A binder for this site on bacterial 3-dehydroquinate dehydratase has to satisfy the backbone hydrogen bonds of a strand edge while covering an adjacent helical surface, where nonpolar residues lie among charged ones. All structures and outcomes described here are computed predictions, and no binding has been measured.

Target sequence: MTTPFQPGPAGTPGPDRPEESPGGAADGPSPGGSPQPAPVPAVLVLHGPNLNLLGRREPEVYGHTSLAELDALLQRRAARYGVAVECFQSNHEGALIDRLHQAPGRYLGVIFNPGGYAHTSVALRDAVAAIAGLGVPVIEVHLSNVHAREPFRHRLLTAGASRGVISGLGVTGYLLALEGLLALAGLAPGPGAGTAEGP

Starting sequence of the 79-residue minibinder: GIDINVIIFRPDDGDNRYFREFQEGAREAAERFFRRFRRRHGDDGNDPELQREFQRDLDEALDEFVEEFRRRFRRRRDQ

Here is the predicted structure of the unmutated complex.
Amino acid sequence: MTTPFQPGPAGTPGPDRPEESPGGAADGPSPGGSPQPAPVPAVLVLHGPNLNLLGRREPEVYGHTSLAELDALLQRRAARYGVAVECFQSNHEGALIDRLHQAPGRYLGVIFNPGGYAHTSVALRDAVAAIAGLGVPVIEVHLSNVHAREPFRHRLLTAGASRGVISGLGVTGYLLALEGLLALAGLAPGPGAGTAEGP
Amino acid sequence: GIDINVIIFRPDDGDNRYFREFQEGAREAAERFFRRFRRRHGDDGNDPELQREFQRDLDEALDEFVEEFRRRFRRRRDQ
Repeated sequence: MTTPFQPGPAGTPGPDRPEESPGGAADGPSPGGSPQPAPVPAVLVLHGPNLNLLGRREPEVYGHTSLAELDALLQRRAARYGVAVECFQSNHEGALIDRLHQAPGRYLGVIFNPGGYAHTSVALRDAVAAIAGLGVPVIEVHLSNVHAREPFRHRLLTAGASRGVISGLGVTGYLLALEGLLALAGLAPGPGAGTAEGP
Repeated sequence: GIDINVIIFRPDDGDNRYFREFQEGAREAAERFFRRFRRRHGDDGNDPELQREFQRDLDEALDEFVEEFRRRFRRRRDQ
């Protein structure tokens, strides 16, 4: 492919990124009209770095379930109790912090696997502490038993701010975290949650 | 049994009895499962088939605990 150095008439700044018109200044809160502003209780499931590779990366350590399968499992389990689950994954520390900051007033709790940031990020620890002080507990989850692995994984900076830590139970650790948040909040299953019981 | 580092919940705020019972019960259920699984399979390392069996059996054991815990929670609310 040639790189045509065209002397375009003007070193016009290529607007390859002209400002984003943020959807026309999409201000503010996506007005999206409302996703249900829901009287339905909701939990945030927040996935830190590299979890987008779950199921492919080191499955003997992290298991074979993909992130999408984990999210769907949590959503189905919570729906049995009338609870919504929203999921978000990022490799970027600041994006995780921002998402935590959006939780007060919106989620009854957060299930957070901070990935490797658990061992290094004072900033995420502080974000977890901040939202806990605003009434949103965070239960931290690690798929493997971090204390049986390399010594640098034994120190969990975020754990000191987390309401609880579950490590080494694989995907089931997330299910326990969900049930723990429901118990911590004192929530009963919502209406209709019992109608489907077949058991 | 299960190392306490596997399931660590900070002590609750005293008045949340349901959460306290949940965390104690969950820890006990996981400890029982882990002891039984280890006794049955030993420490087989990184066998992928064993990993899938572990996860399936763990899900089943803890799902049974969760269902029993929720049944007791509903009964207490109704009293």

Binder residues V6 to R10 run alongside the target's V165 and S167 and the loop residue R163. The binder's first helix lies against the target helix spanning L176 to L184, and its second reaches target L169, T172, R77 and R80. Each trial mutates the parent sequence, meaning the best design so far. Mutated residues always belong to the binder.

Trial 1 combines I2V, at a loop position with no steady target contact, and L58N, which replaces a second-helix leucine resting on target L169 and T172. With these mutations, the binder is predicted to bind less avidly, and the parent sequence stays. No reliable bound structure emerges. A polar amide probably suits L169 poorly, although I2V may contribute.

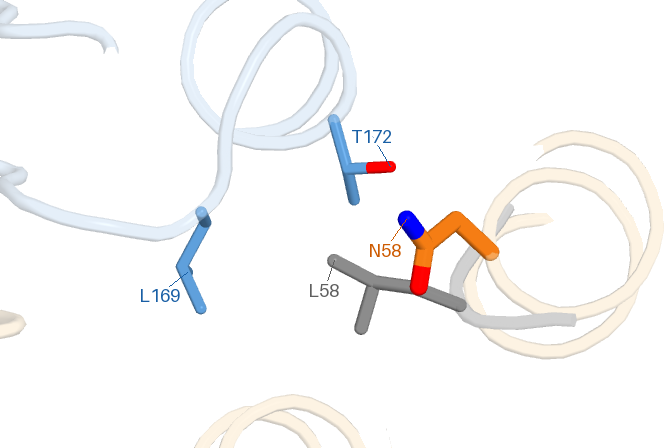
L58N beside target L169 and T172, with the old side chain in gray, the new one in orange and target residues in blue. Only one of the repeated predictions is pictured each time, with dashes for its possible hydrogen bonds; the discussion ignores those that don't recur across predictions.

Trial 2 introduces Y18M and L62M. In the first helix, Y18 only grazes target A183, while L62 in the second lies against target T172 and L176. Predicted binding surpasses that of the parent sequence, and both mutations are carried forward. M18 settles against target A183, G186 and L187, and M62 keeps the leucine's partners. Flexible methionine may fit the end of the target helix better than a rigid ring, but neither mutation is tested alone.

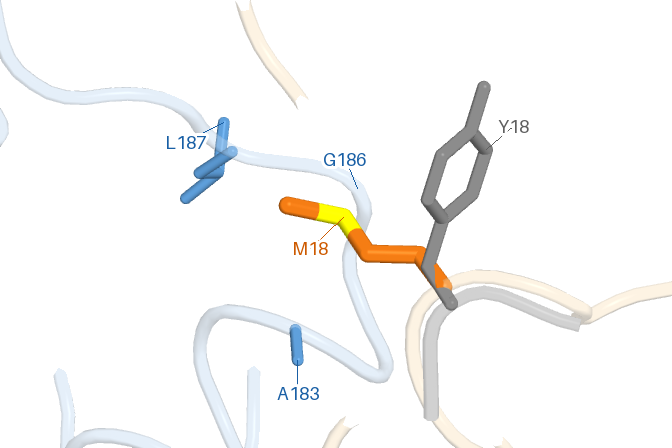
Y18M with target A183, G186 and L187.

Trial 3 makes D12Y and F19V. The loop residue D12 forms a salt bridge with target R163, and F19 in the first helix covers target R163, G180, A183 and L184. The computed verdict is a large loss, and the pair is dropped. The binder cannot be placed with confidence. Valine plausibly leaves much of the ring's space empty, though the missing charge could also matter.

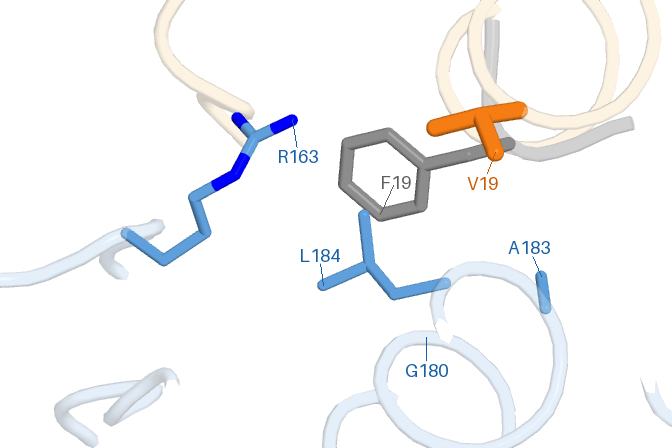
F19V with target R163, G180, A183 and L184.

Trial 4 changes the second helix with Q51R and L58Q, where Q51 brushes target V61 and L58 contacts target L169. The variant's affinity is estimated to be far lower than that of the parent sequence, which is retained. Its bound arrangement is uncertain. Both amides tried at position 58 accompany losses, suggesting a need for a nonpolar side chain, although each comes with another mutation.

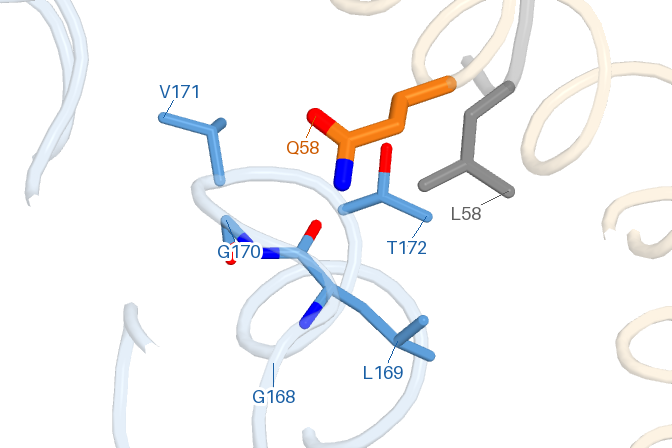
L58Q overlaid on the parent pose, with target G168 through T172.

Trial 5 pairs I4W, at a loop residue touching target N145, with F22T, at a first-helix residue lying across target L176, E179, G180 and A183. With this pair, the binder is expected to bind far less avidly, so neither is kept. No dependable complex is predicted. Threonine may be too small to cover the surface over G180, or tryptophan too bulky for the loop.

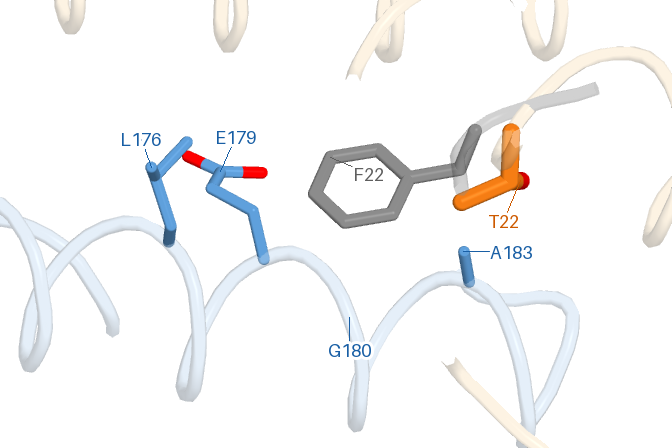
F22T overlaid on the parent pose, with target L176, E179, G180 and A183.

Trial 6 shortens neighboring side chains with V6A and I7V. The backbone of V6 hydrogen-bonds to that of target S167, and I7, in the binder's strand, leans on target L169. Modelled binding trails far behind that of the parent sequence, which stands. The variant has no trustworthy placement. Alanine favors extended structure less than valine does and might loosen the strand pairing, while V7 offers less nonpolar surface.

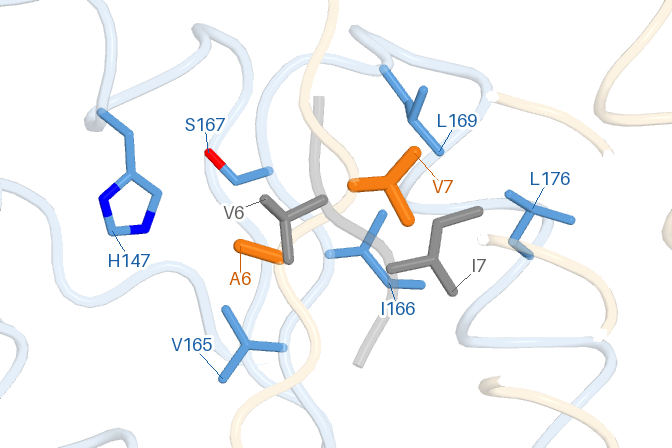
V6A and I7V with target residues including V165, S167 and L169.

Trial 7 applies D12Q and F22S, altering the salt-bridge partner of target R163 and the ring over target G180. The predicted result is a large loss, and both are discarded. New contacts cannot be assigned reliably. Serine, like threonine, would leave the helical patch uncovered, though its effect cannot be separated from that of D12Q.

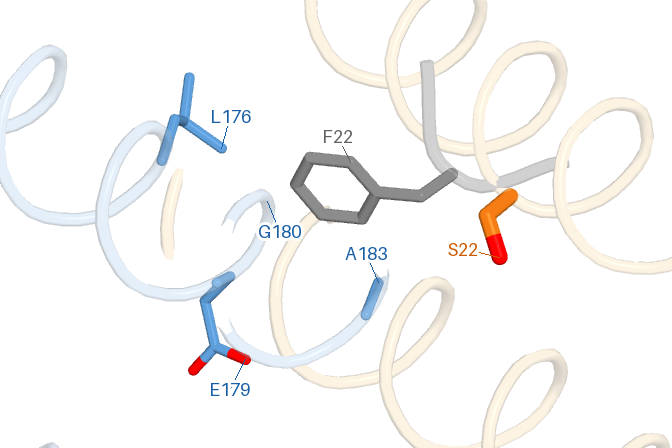
F22S superimposed on the parent pose, with target L176, E179, G180 and A183.

Trial 8 tests F22Q alone, at the same ring spanning target L176 to A183. Estimated affinity is far below that of the parent sequence, and the mutation is rejected. Again no confident complex forms. This isolates position 22, where a broad nonpolar face probably fills the hollow left by the target's glycine in a way that glutamine cannot.

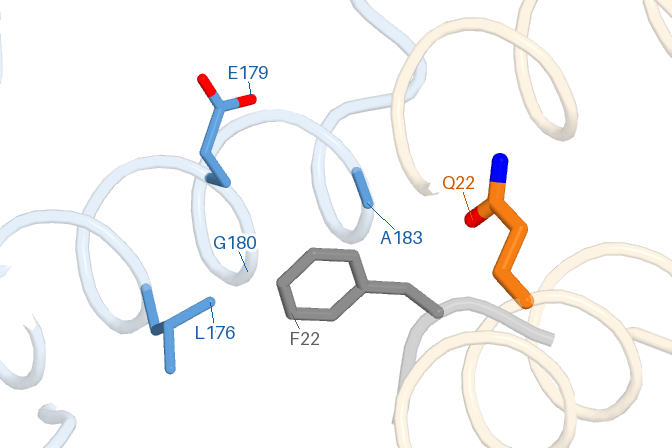
F22Q superimposed on the parent pose, with target L176, E179, G180 and A183.

Trial 9 combines I8T and D63S. The strand residue I8 pairs through its backbone with target V165, and D63 in the second helix forms a salt bridge with target R77. With these mutations, the binder is predicted to bind much as before, and the parent sequence is unchanged. T8 preserves the backbone bond, S63 has no steady partner, and binder V6 gains packing against target S167. The salt bridge appears dispensable here.

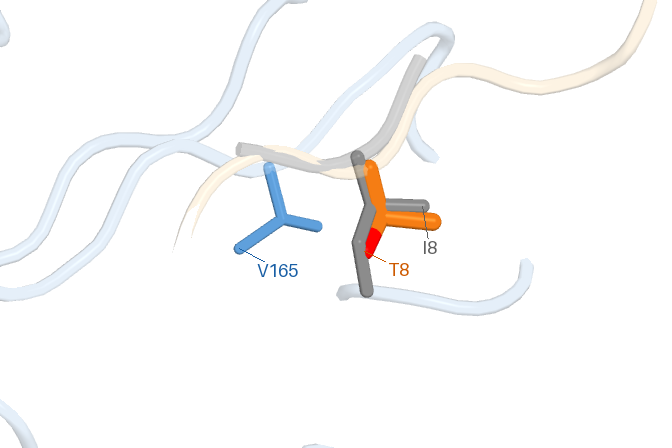
I8T with target V165.

Trial 10 makes N16V in a binder loop, where asparagine touches target L184 and hydrogen-bonds to its backbone. Computed binding falls far short of the parent's, so N16 stays. The variant's position on the target is unresolved. Valine has no side-chain hydrogen-bonding group, which suggests that this polar link helps anchor the loop at the end of the target helix.

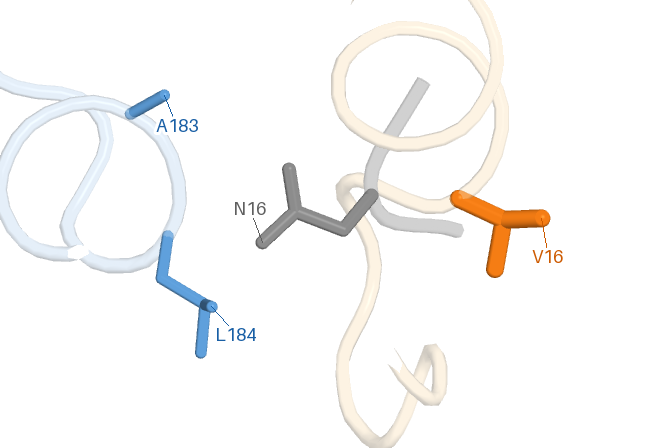
N16V overlaid on the parent pose, with target A183 and L184.

Trial 11 introduces I4M and F22A, at the loop contact with target N145 and the aromatic contact centered on target G180. The modelled verdict is a large loss, and neither is adopted. No reliable pose is available. Given the F22Q result, removing the ring is probably explanation enough, leaving the effect of I4M unknown.

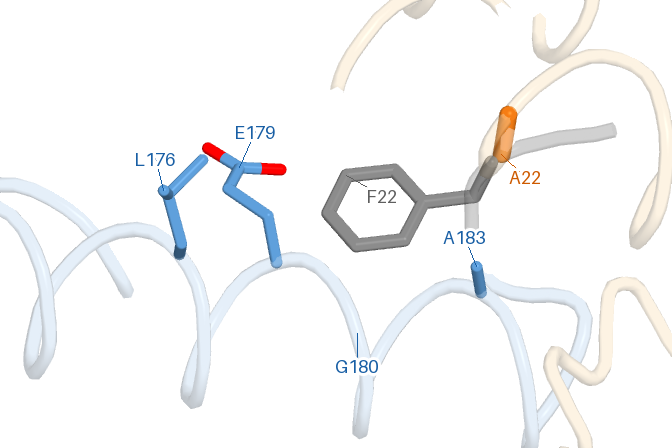
F22A overlaid on the parent pose, with target L176, E179, G180 and A183.

Trial 12 pairs I8A, opposite target V165, with R74Y, at a residue near the binder's C terminus that skims target P189, G190 and P191. Affinity is estimated to be close to that of the parent sequence, which remains in place. A8 keeps the backbone bond and Y74 rests on P191. Position 8 seems to act mainly through its backbone.

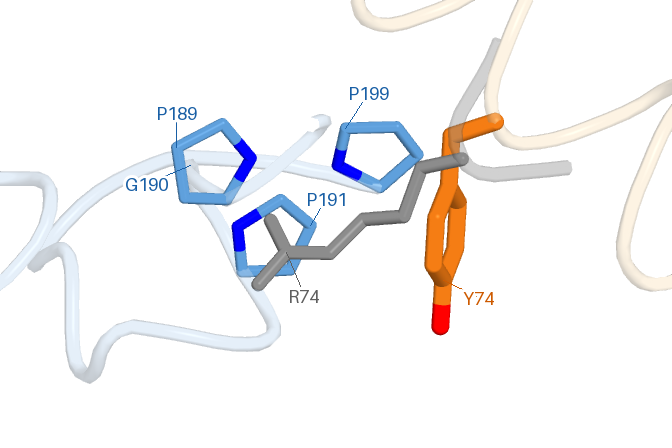
R74Y with target P189, G190, P191 and P199.

Trial 13 reverses a charge with D12R, at the aspartate that lies against target R163 and forms a salt bridge with it. With D12R, the binder is predicted to bind far more avidly, and this variant becomes the parent sequence. R12 still lies against R163 despite their like charges, and binder D15 now supplies the salt bridge. Binder F9 loses contact with target I166, as does binder F19 with R163. Arginines can stack, particularly beside a carboxylate, so the rearranged loop may hold R163 more favorably.

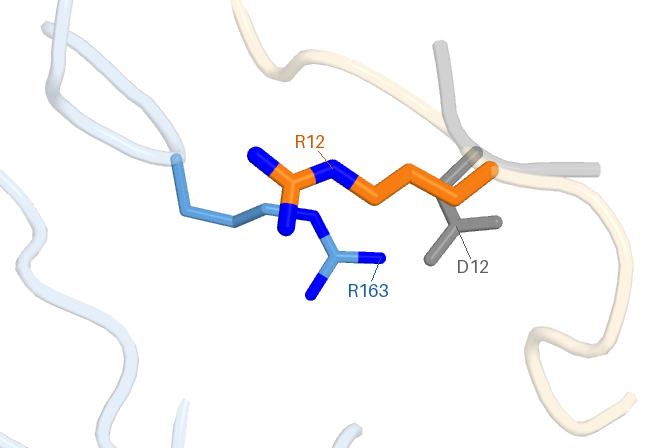
D12R with target R163.

Trial 14 tries F22M, placing a flexible nonpolar chain where the ring covers target L176, E179, G180 and A183. Predicted binding trails the parent's by a wide margin, and F22 is retained. Of those partners, methionine keeps only E179. Hydrophobicity alone therefore seems insufficient, and the ring's breadth and shape probably matter.

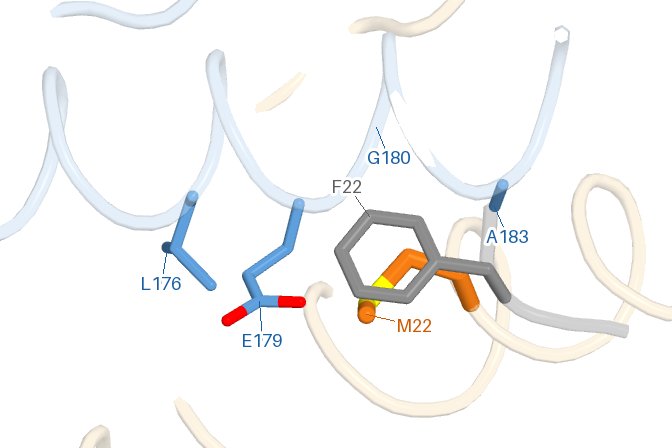
F22M with target L176, E179, G180 and A183.

Trial 15 makes R12A and M18L, where R12 lies along target R163 and M18 meets target A183, G186 and L187. The computed outcome is a large loss, so both are dropped. A12 scarcely reaches R163 and L18 misses L187, although binder F73 gains contact with target A188. Both positions may need the reach of a long side chain, but their shares of the loss are unresolved.

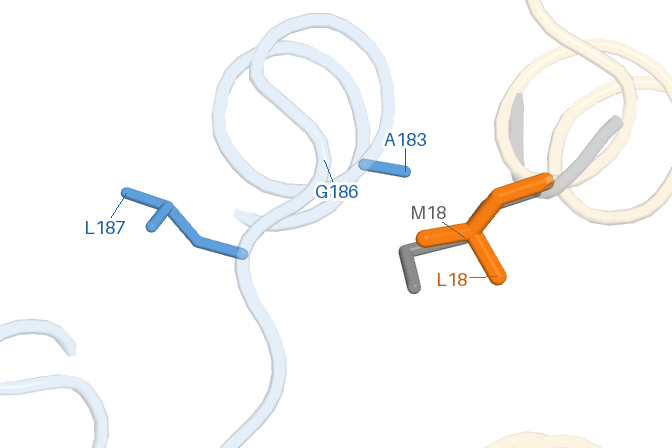
M18L with target A183, G186 and L187.

Trial 16 combines I8E, at the backbone partner of target V165, with D59H, at a second-helix residue hydrogen-bonded to target T172. The variant's affinity is estimated to be higher than that of the parent sequence, and both mutations are carried forward. E8 and H59 keep the same hydrogen-bond partners. The contacts do not explain the gain, and neither mutation can be credited alone.

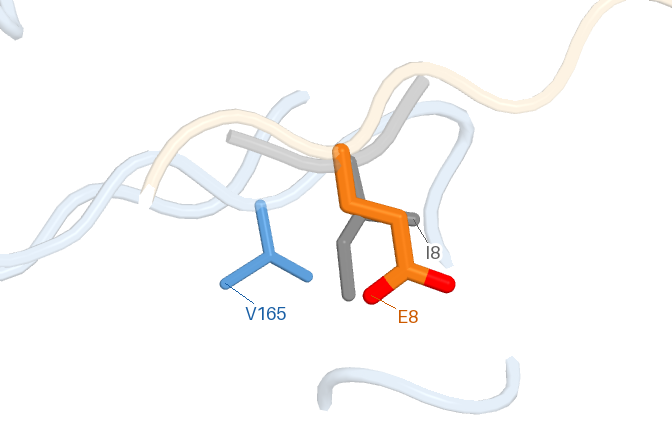
I8E with target V165.

Trial 17 introduces A30F at a first-helix position with no steady target contact. With A30F, the binder is expected to bind about as before, and the mutation is not kept. F30 reaches target L176, and binder N5, I7 and F9 gain contacts with target L169, L176 and I166, respectively. The salt bridge from binder E67 to target R80 disappears, possibly offsetting the added packing.

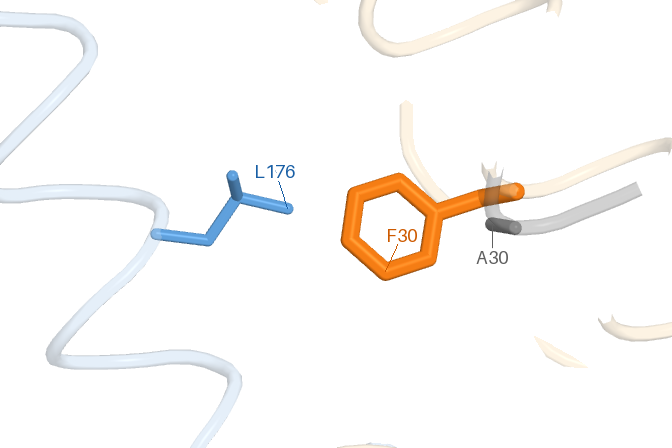
A30F with target L176.

Trial 18 makes I7V and R70W. I7 contacts target L169, while R70 in the second helix touches target Y81 and P189 near the like charge of target R80. Modelled binding resembles that of the parent sequence, which stays. V7 still meets L169, and W70 hydrogen-bonds to Y81 while lying against target Y81, A188 and P189. Binder F9 gains contact with target G180, but binder H59 and E67 lose their polar links to target T172 and R80, so the changes may cancel. The tolerance of I7V here points tentatively to V6A in trial 6.

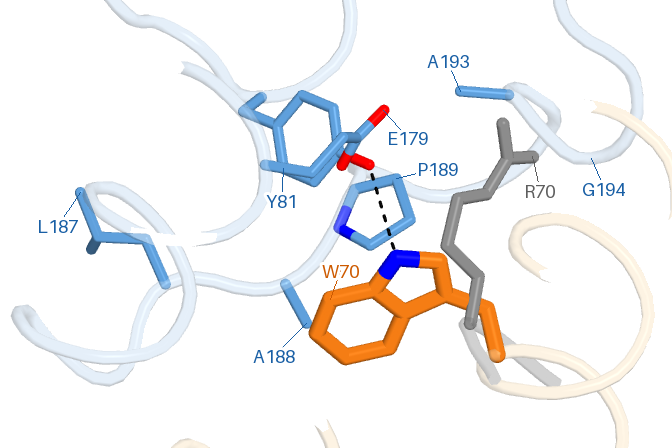
R70W with target residues including Y81, A188 and P189.

The best design overall is that of trial 16, carrying I8E, D12R, Y18M, D59H and L62M. It is predicted to bind far better than the starting design, and its interface is modelled with confidence.

Final sequence: GIDINVIEFRPRDGDNRMFREFQEGAREAAERFFRRFRRRHGDDGNDPELQREFQRDLHEAMDEFVEEFRRRFRRRRDQ

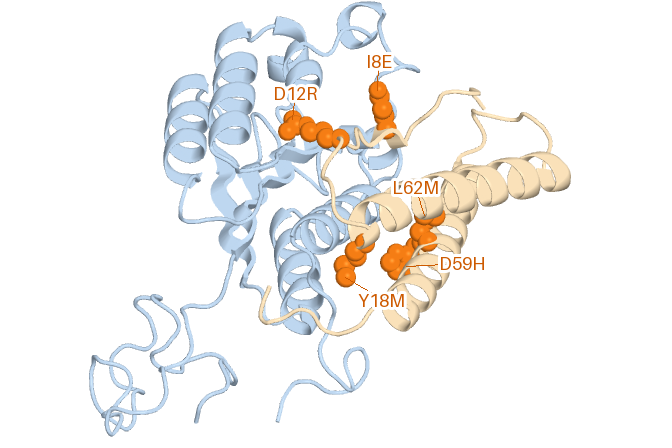
The whole final complex, with the target in pale blue, the binder in pale orange and side chains that differ from the start as orange spheres.

The predictions favor a binder that pairs with the target strand and closely covers the neighboring helix. The clearest side-chain preferences are phenylalanine at binder position 22 over target G180, a hydrogen-bonding asparagine at 16 by target L184, and arginine at 12 against target R163, with binder D15 providing the countercharge. Paired mutations give less direct support for an aromatic ring at 19, methionine at 18 and a nonpolar residue at 58. Binder positions 6, 8 and 10 supply the backbone pairing, with valine the safer choice at 6 and varied side chains tolerated at 8. Binder E8, H59 and M62 belong to favored combinations, though their separate contributions are unknown.

The changes to avoid are replacing the ring at 22 with a small, polar or flexible side chain, removing the hydrogen-bonding group at 16 and, less certainly, shortening residues 12, 18 or 19 or putting an amide at 58. Extra aromatic contacts at 30, 70 and 74 bring no predicted benefit in the variants tried.